The target is coenzyme PQQ synthesis protein D (PqqD) from Actinokineospora.

Target sequence: MTLRLRPGVTIHESGDQAILLGTGRDAAYWRLNGTAKQMVTLLLDGRDVEAVVTATTALVAADAAVVRRDVENLVTALVDAKLAEDVG

Starting antibody Fv, numbered sequentially along each chain: VH: QVQLVQSGAEVKKPGASVKVSCKASGYTFTDYFMNWVRQATGQGLEWMGGMDPYFGVKGYAQKFQGRVTMTTNTAISTAYMELSSLRSEDTAVYYCVRSPLPTFDTPYDVRLDPWGQGTLVTVSS VL: QSVLTQPPSASGTPGQRVTISCSGSSSDSSIKDVSWYQQLPGTAPKLLIYSNNKRPSGVPDRFSGSKSGTSASLAIGGLQSEDEADYYCAAYDNSSSIHPVFGGGTRLTVL

All structures and effects on binding described here come from computed models of the complex, not from measurement.

The first candidate carried heavy Y54→L, F55→L and F104→T, and its predicted binding was far weaker than that of the starting design, which remained the baseline. In CDR-H2, heavy Y54 had rested against target Q17 and R31, and heavy F55 against S14, Q17, A18, I19 and R31. In CDR-H3, heavy F104 had met target W30, A36 and L74. The candidate could not be placed reliably on the target. Removing these aromatic rings together probably cost too much buried surface.

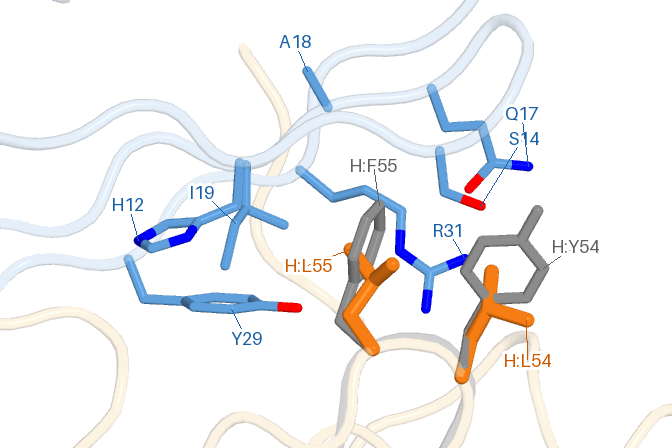
Heavy F55→L and Y54→L near target S14, Q17, I19 and R31, with old side chains gray, new ones orange and target residues blue. Throughout, dashed lines are the polar contacts of just the one model drawn; some don't hold up in repeat predictions, and the text doesn't count them.

Heavy F104→G, with light D93→N and S97→G, gave a poorer predicted binder. Glycine has nothing to offer the nonpolar patch around target W30 and L74, and it lacks the hydroxyl of light S97, a CDR-L3 residue that had hydrogen-bonded to the backbone of target Y29. Light D93 had made no lasting contact. The binding geometry was uncertain, and either loss could have contributed.

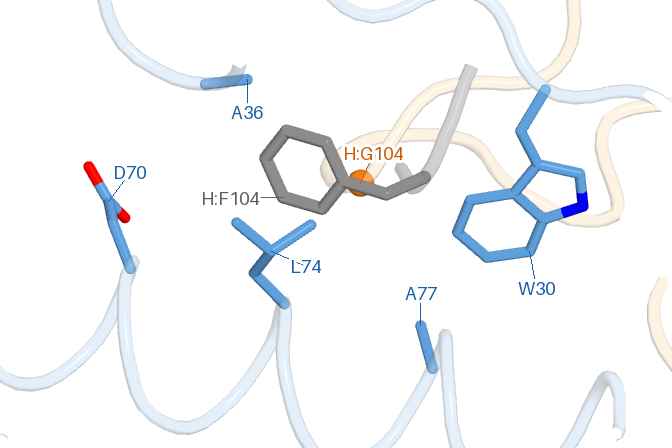
Heavy F104→G beside target W30, A36 and L74.

A candidate pairing heavy F104→K with light S97→P underperformed in silico. Lysine would bring a charge to the greasy surface that the phenyl ring had covered, while proline restricts the loop and cannot donate a hydrogen bond to target Y29. These explanations are inferred from chemistry, since no dependable complex emerged.

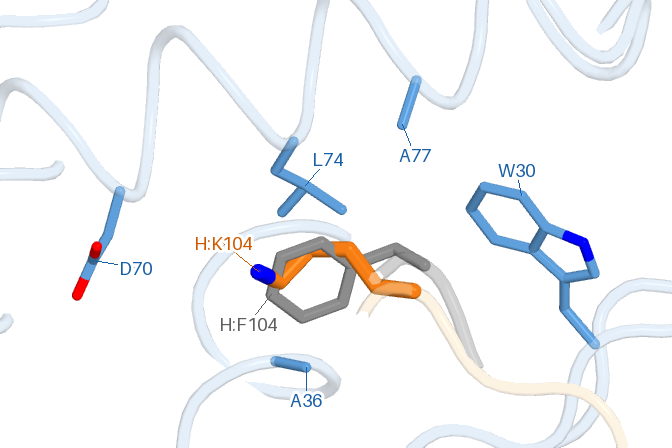
Heavy F104→K beside target W30, A36 and L74.

With heavy F55→I, heavy F104→L and light S96→R, predicted binding was much weaker and the orientation on the target unresolved. Both heavy substitutions stayed hydrophobic but gave up a broad, flat ring, which suggests that shape matters as well as nonpolar character. Light S96 had only grazed target D26, and any attraction between that aspartate and the new arginine did not compensate.

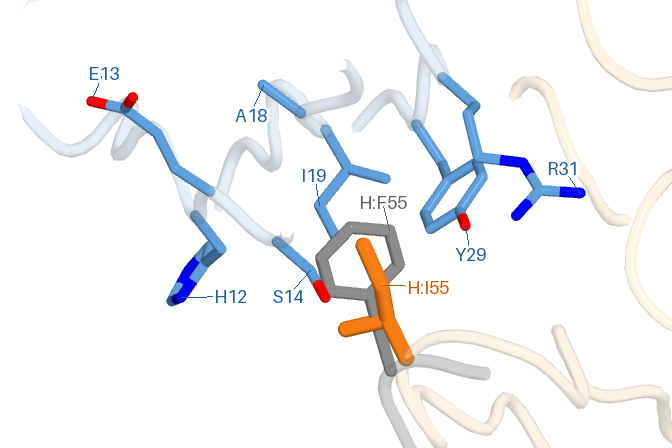
Heavy F55→I near target S14, A18, I19 and R31.

Heavy D52→E and light N94→K together made a poorer predicted binder. Heavy D52, in CDR-H2, had formed a salt bridge with target R31 while packing against and hydrogen-bonding to Y29. Glutamate keeps the charge but reaches farther, perhaps too far to serve both partners. The model settled on no clear arrangement, and the lysine, at a position that had brushed target D26, may share the blame.

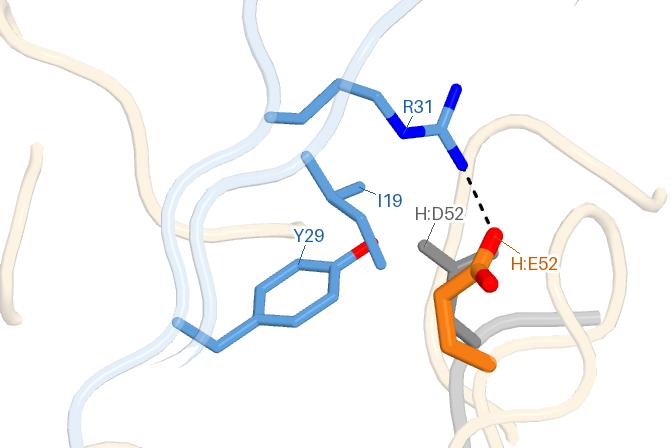
Heavy D52→E with target I19, Y29 and R31.

The combination of heavy D52→N, heavy T103→F and light N94→E underperformed by a wide margin in silico. Asparagine has the size of aspartate but lacks the charge for a salt bridge with target R31. Phenylalanine added bulk where heavy T103 had only skimmed target W30 and R31, and glutamate put an acid near target D26. Without a trustworthy structure, these liabilities could not be separated.

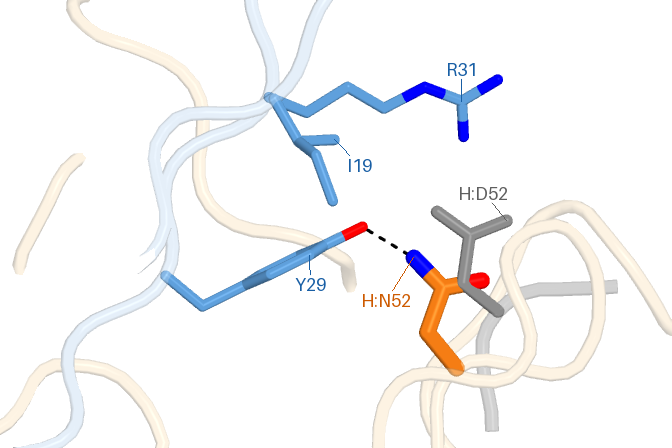
Heavy D52→N with target I19, Y29 and R31.

Predicted binding was weaker for heavy T30→K with L101→D. Heavy T30, in CDR-H1, had reached target R31 through a backbone hydrogen bond, and heavy L101, in CDR-H3, had packed against the same arginine. The new placement was indeterminate. An acid beside arginine looks attractive, but this position may need nonpolar contact instead, and the added lysine could have repelled target R31.

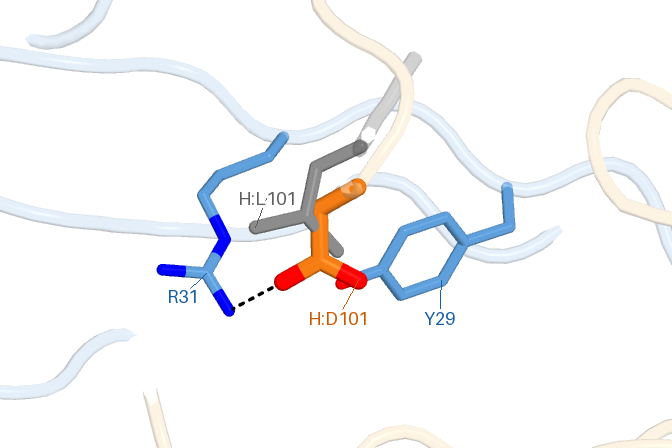
Heavy L101→D beside target Y29 and R31.

Heavy D52→S, P102→S and Y108→R produced a far poorer predicted binder, with no well-defined complex. Heavy P102 had lain against target Y29 and W30 and made a main-chain hydrogen bond with R31. Serine could keep that bond in principle, but it lacks the rigidity that probably positioned the loop. The acid at heavy 52 was also gone, whereas heavy Y108 had been marginal, just reaching target A81.

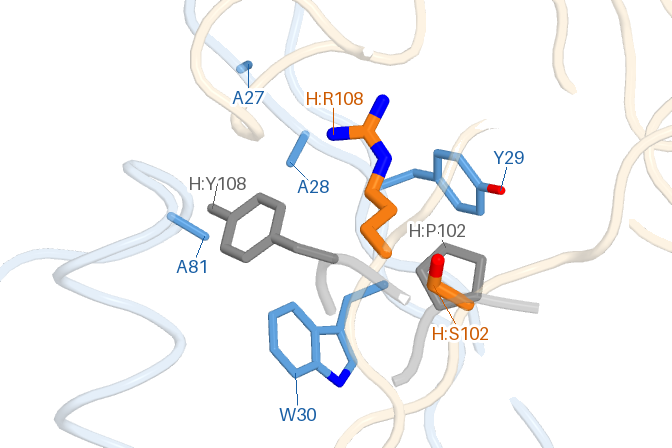
Heavy P102→S and Y108→R with target Y29, W30 and A81.

A candidate bearing heavy D52→I, heavy F55→Y and light D93→Q strongly underperformed in silico. Isoleucine can supply neither the salt bridge to target R31 nor the hydrogen bond to Y29. Tyrosine preserved the ring at heavy 55 but added a hydroxyl in close quarters, and light D93 had no stable contact to lose. The docking was too uncertain to judge the tyrosine by itself.

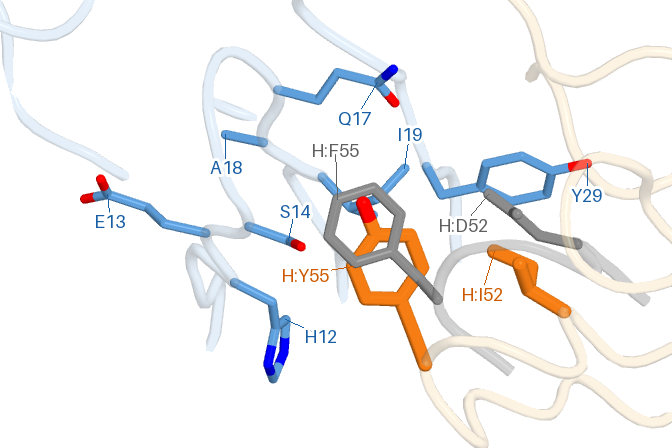
Heavy F55→Y and D52→I near target S14, Q17, I19 and Y29.

For heavy T30→I, D52→L and L101→R, predicted binding was far weaker. All these positions had contacted target R31. The substitutions removed its acidic partner and introduced a like charge nearby, a plausible reason why no convincing binding mode was found. The starting design remained the baseline.

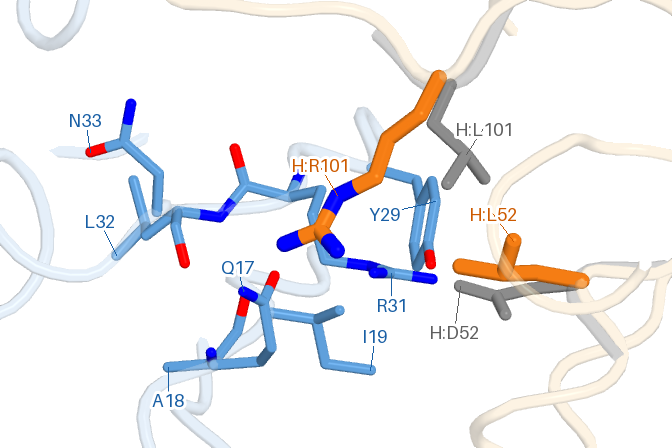
Heavy D52→L and L101→R near target Y29 and R31, with the candidate laid onto the earlier design's pose.

Heavy Y54→E, heavy L101→V and light S97→N yielded a better predicted binder, which became the baseline. Heavy E54 exchanged the tyrosine's packing on target Q17 and R31 for a hydrogen bond to S14, so a ring was dispensable there. Heavy V101 kept a nonpolar contact with target R31. Light N97 retained the hydrogen bond to the backbone of target Y29 and also packed against that residue. Together these changes apparently outweighed the loss of contact between heavy P102 and target W30.

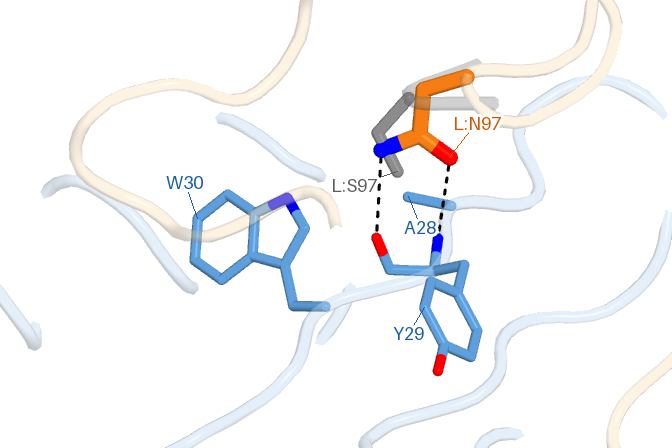
Light S97→N beside target A28, Y29 and W30.

Adding heavy F104→W and light D33→E made predicted binding stronger, and both were carried forward. Tryptophan kept the contacts with target W30 and L74 and reached N73 in place of A36. Its larger ring plausibly covered more of the surface where the target's strand meets its helices. Light 33, in CDR-L1, had no persistent contact before or after, so tryptophan was the likelier cause, though it was not tested alone.

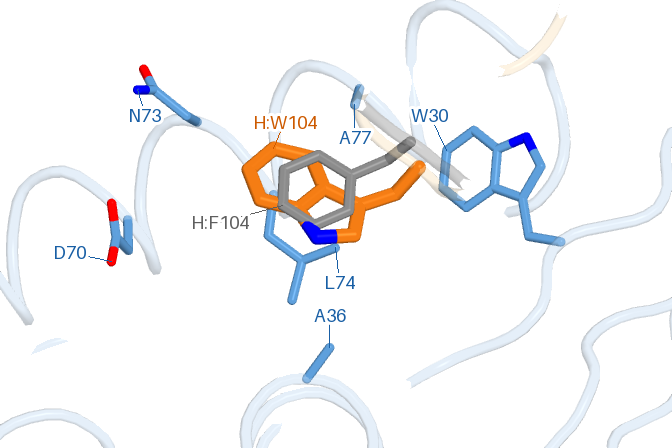
Heavy F104→W among target W30, A36, N73 and L74.

Heavy F55→A with light D28→P underperformed the baseline in silico and was discarded. The phenylalanine had spread across target E13, S14, Q17, A18, I19 and R31, whereas alanine reached only I19. This shrunken footprint probably explains much of the decline. Light 28 stayed clear of the target, but a hydrogen bond from light S95 to the backbone of target R25 also disappeared.

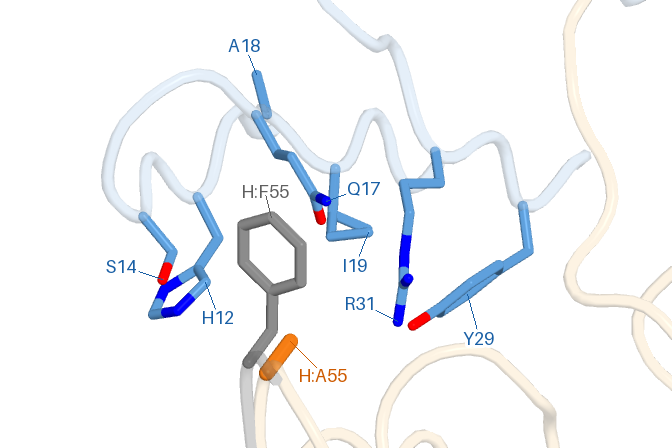
Heavy F55→A near target S14, Q17, I19 and R31.

The candidate with heavy V57→T, light N94→S and light H99→V outperformed the baseline in silico and replaced it. Heavy V57, in CDR-H2, had packed against target I19 and Y29. Threonine, similar in shape but polar, hydrogen-bonded to Y29 instead, and heavy F33 gained contact with that tyrosine. Light S94 just brushed target D26, and light 99 remained out of contact. The tighter setting around target Y29 may account for the gain, which came despite loss of the bond between light S95 and target R25.

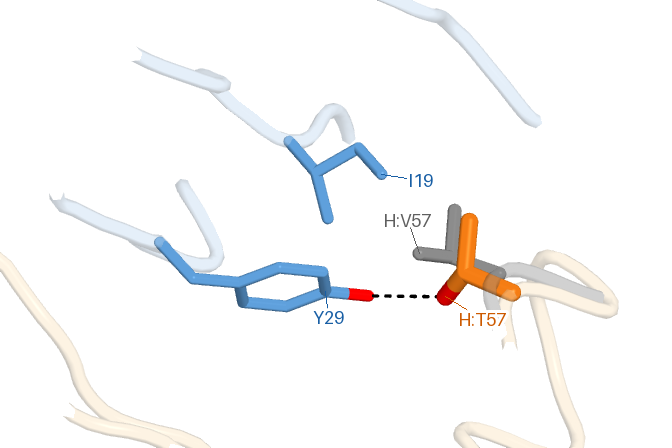
Heavy V57→T with target I19 and Y29.

Heavy W104→Y with light N97→D resulted in weaker predicted binding, and neither was kept. Tyrosine still met target W30 and L74 but touched A77 instead of N73. Aspartate preserved the contact with target A28 and the hydrogen bond to the backbone of Y29, yet no longer packed against Y29. The smaller ring, the lost packing or the cost of burying a charge could each have contributed.

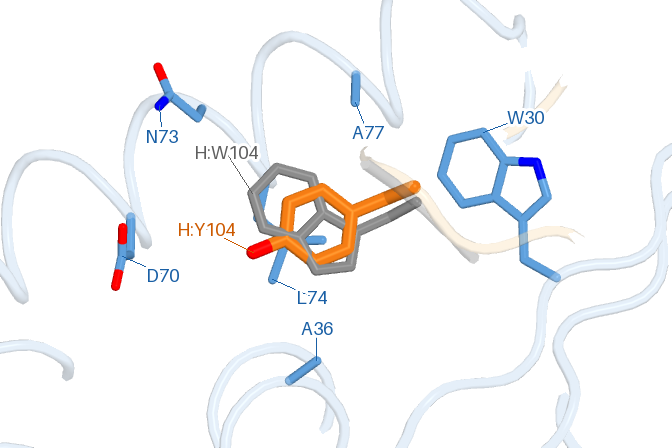
Heavy W104→Y among target W30, N73, L74 and A77.

The best design overall carried heavy Y54→E, V57→T, L101→V and F104→W, with light D33→E, N94→S, S97→N and H99→V. Its predicted binding was far stronger than at the start, although the modelled interface was only moderately certain.

Final sequence: VH: QVQLVQSGAEVKKPGASVKVSCKASGYTFTDYFMNWVRQATGQGLEWMGGMDPEFGTKGYAQKFQGRVTMTTNTAISTAYMELSSLRSEDTAVYYCVRSPVPTWDTPYDVRLDPWGQGTLVTVSS VL: QSVLTQPPSASGTPGQRVTISCSGSSSDSSIKEVSWYQQLPGTAPKLLIYSNNKRPSGVPDRFSGSKSGTSASLAIGGLQSEDEADYYCAAYDSSSNIVPVFGGGTRLTVL

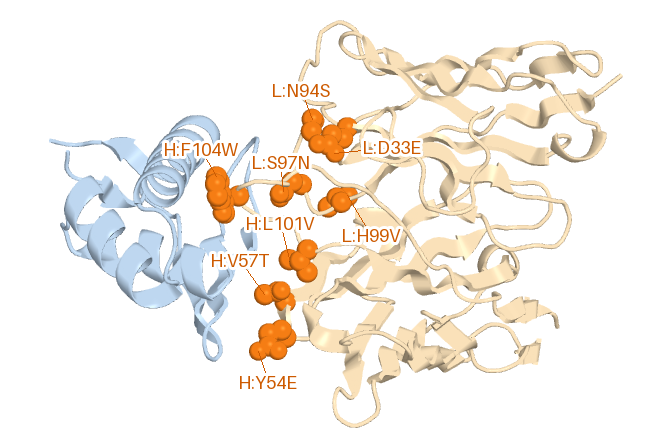
The whole final complex, with the target pale blue, the binder pale orange and side chains that differ from the start as orange spheres.

The predictions favor a binder centered on the target strand running from Y29 to R31. Target Y29 and R31 are best served by aspartate at heavy 52, proline at heavy 102 and a nonpolar residue such as valine at heavy 101, with the backbone of heavy T30 also bonding to R31. Small, neutral hydrogen-bonding side chains, threonine at heavy 57 and asparagine at light 97, suit target Y29, while heavy F33 and light I98 pack against it. Aromatic rings flank this center: phenylalanine at heavy 55 over the target's E13 to I19 region, and tryptophan at heavy 104 against target W30, N73 and L74. Glutamate at heavy 54 can engage target S14.

The predictions argue against replacing heavy D52 or P102, shrinking the rings at heavy 55 and 104, and placing a charge at heavy 101 or light 97. Because every candidate combined substitutions, these preferences rest on recurring patterns and modelled contacts, not on isolated effects.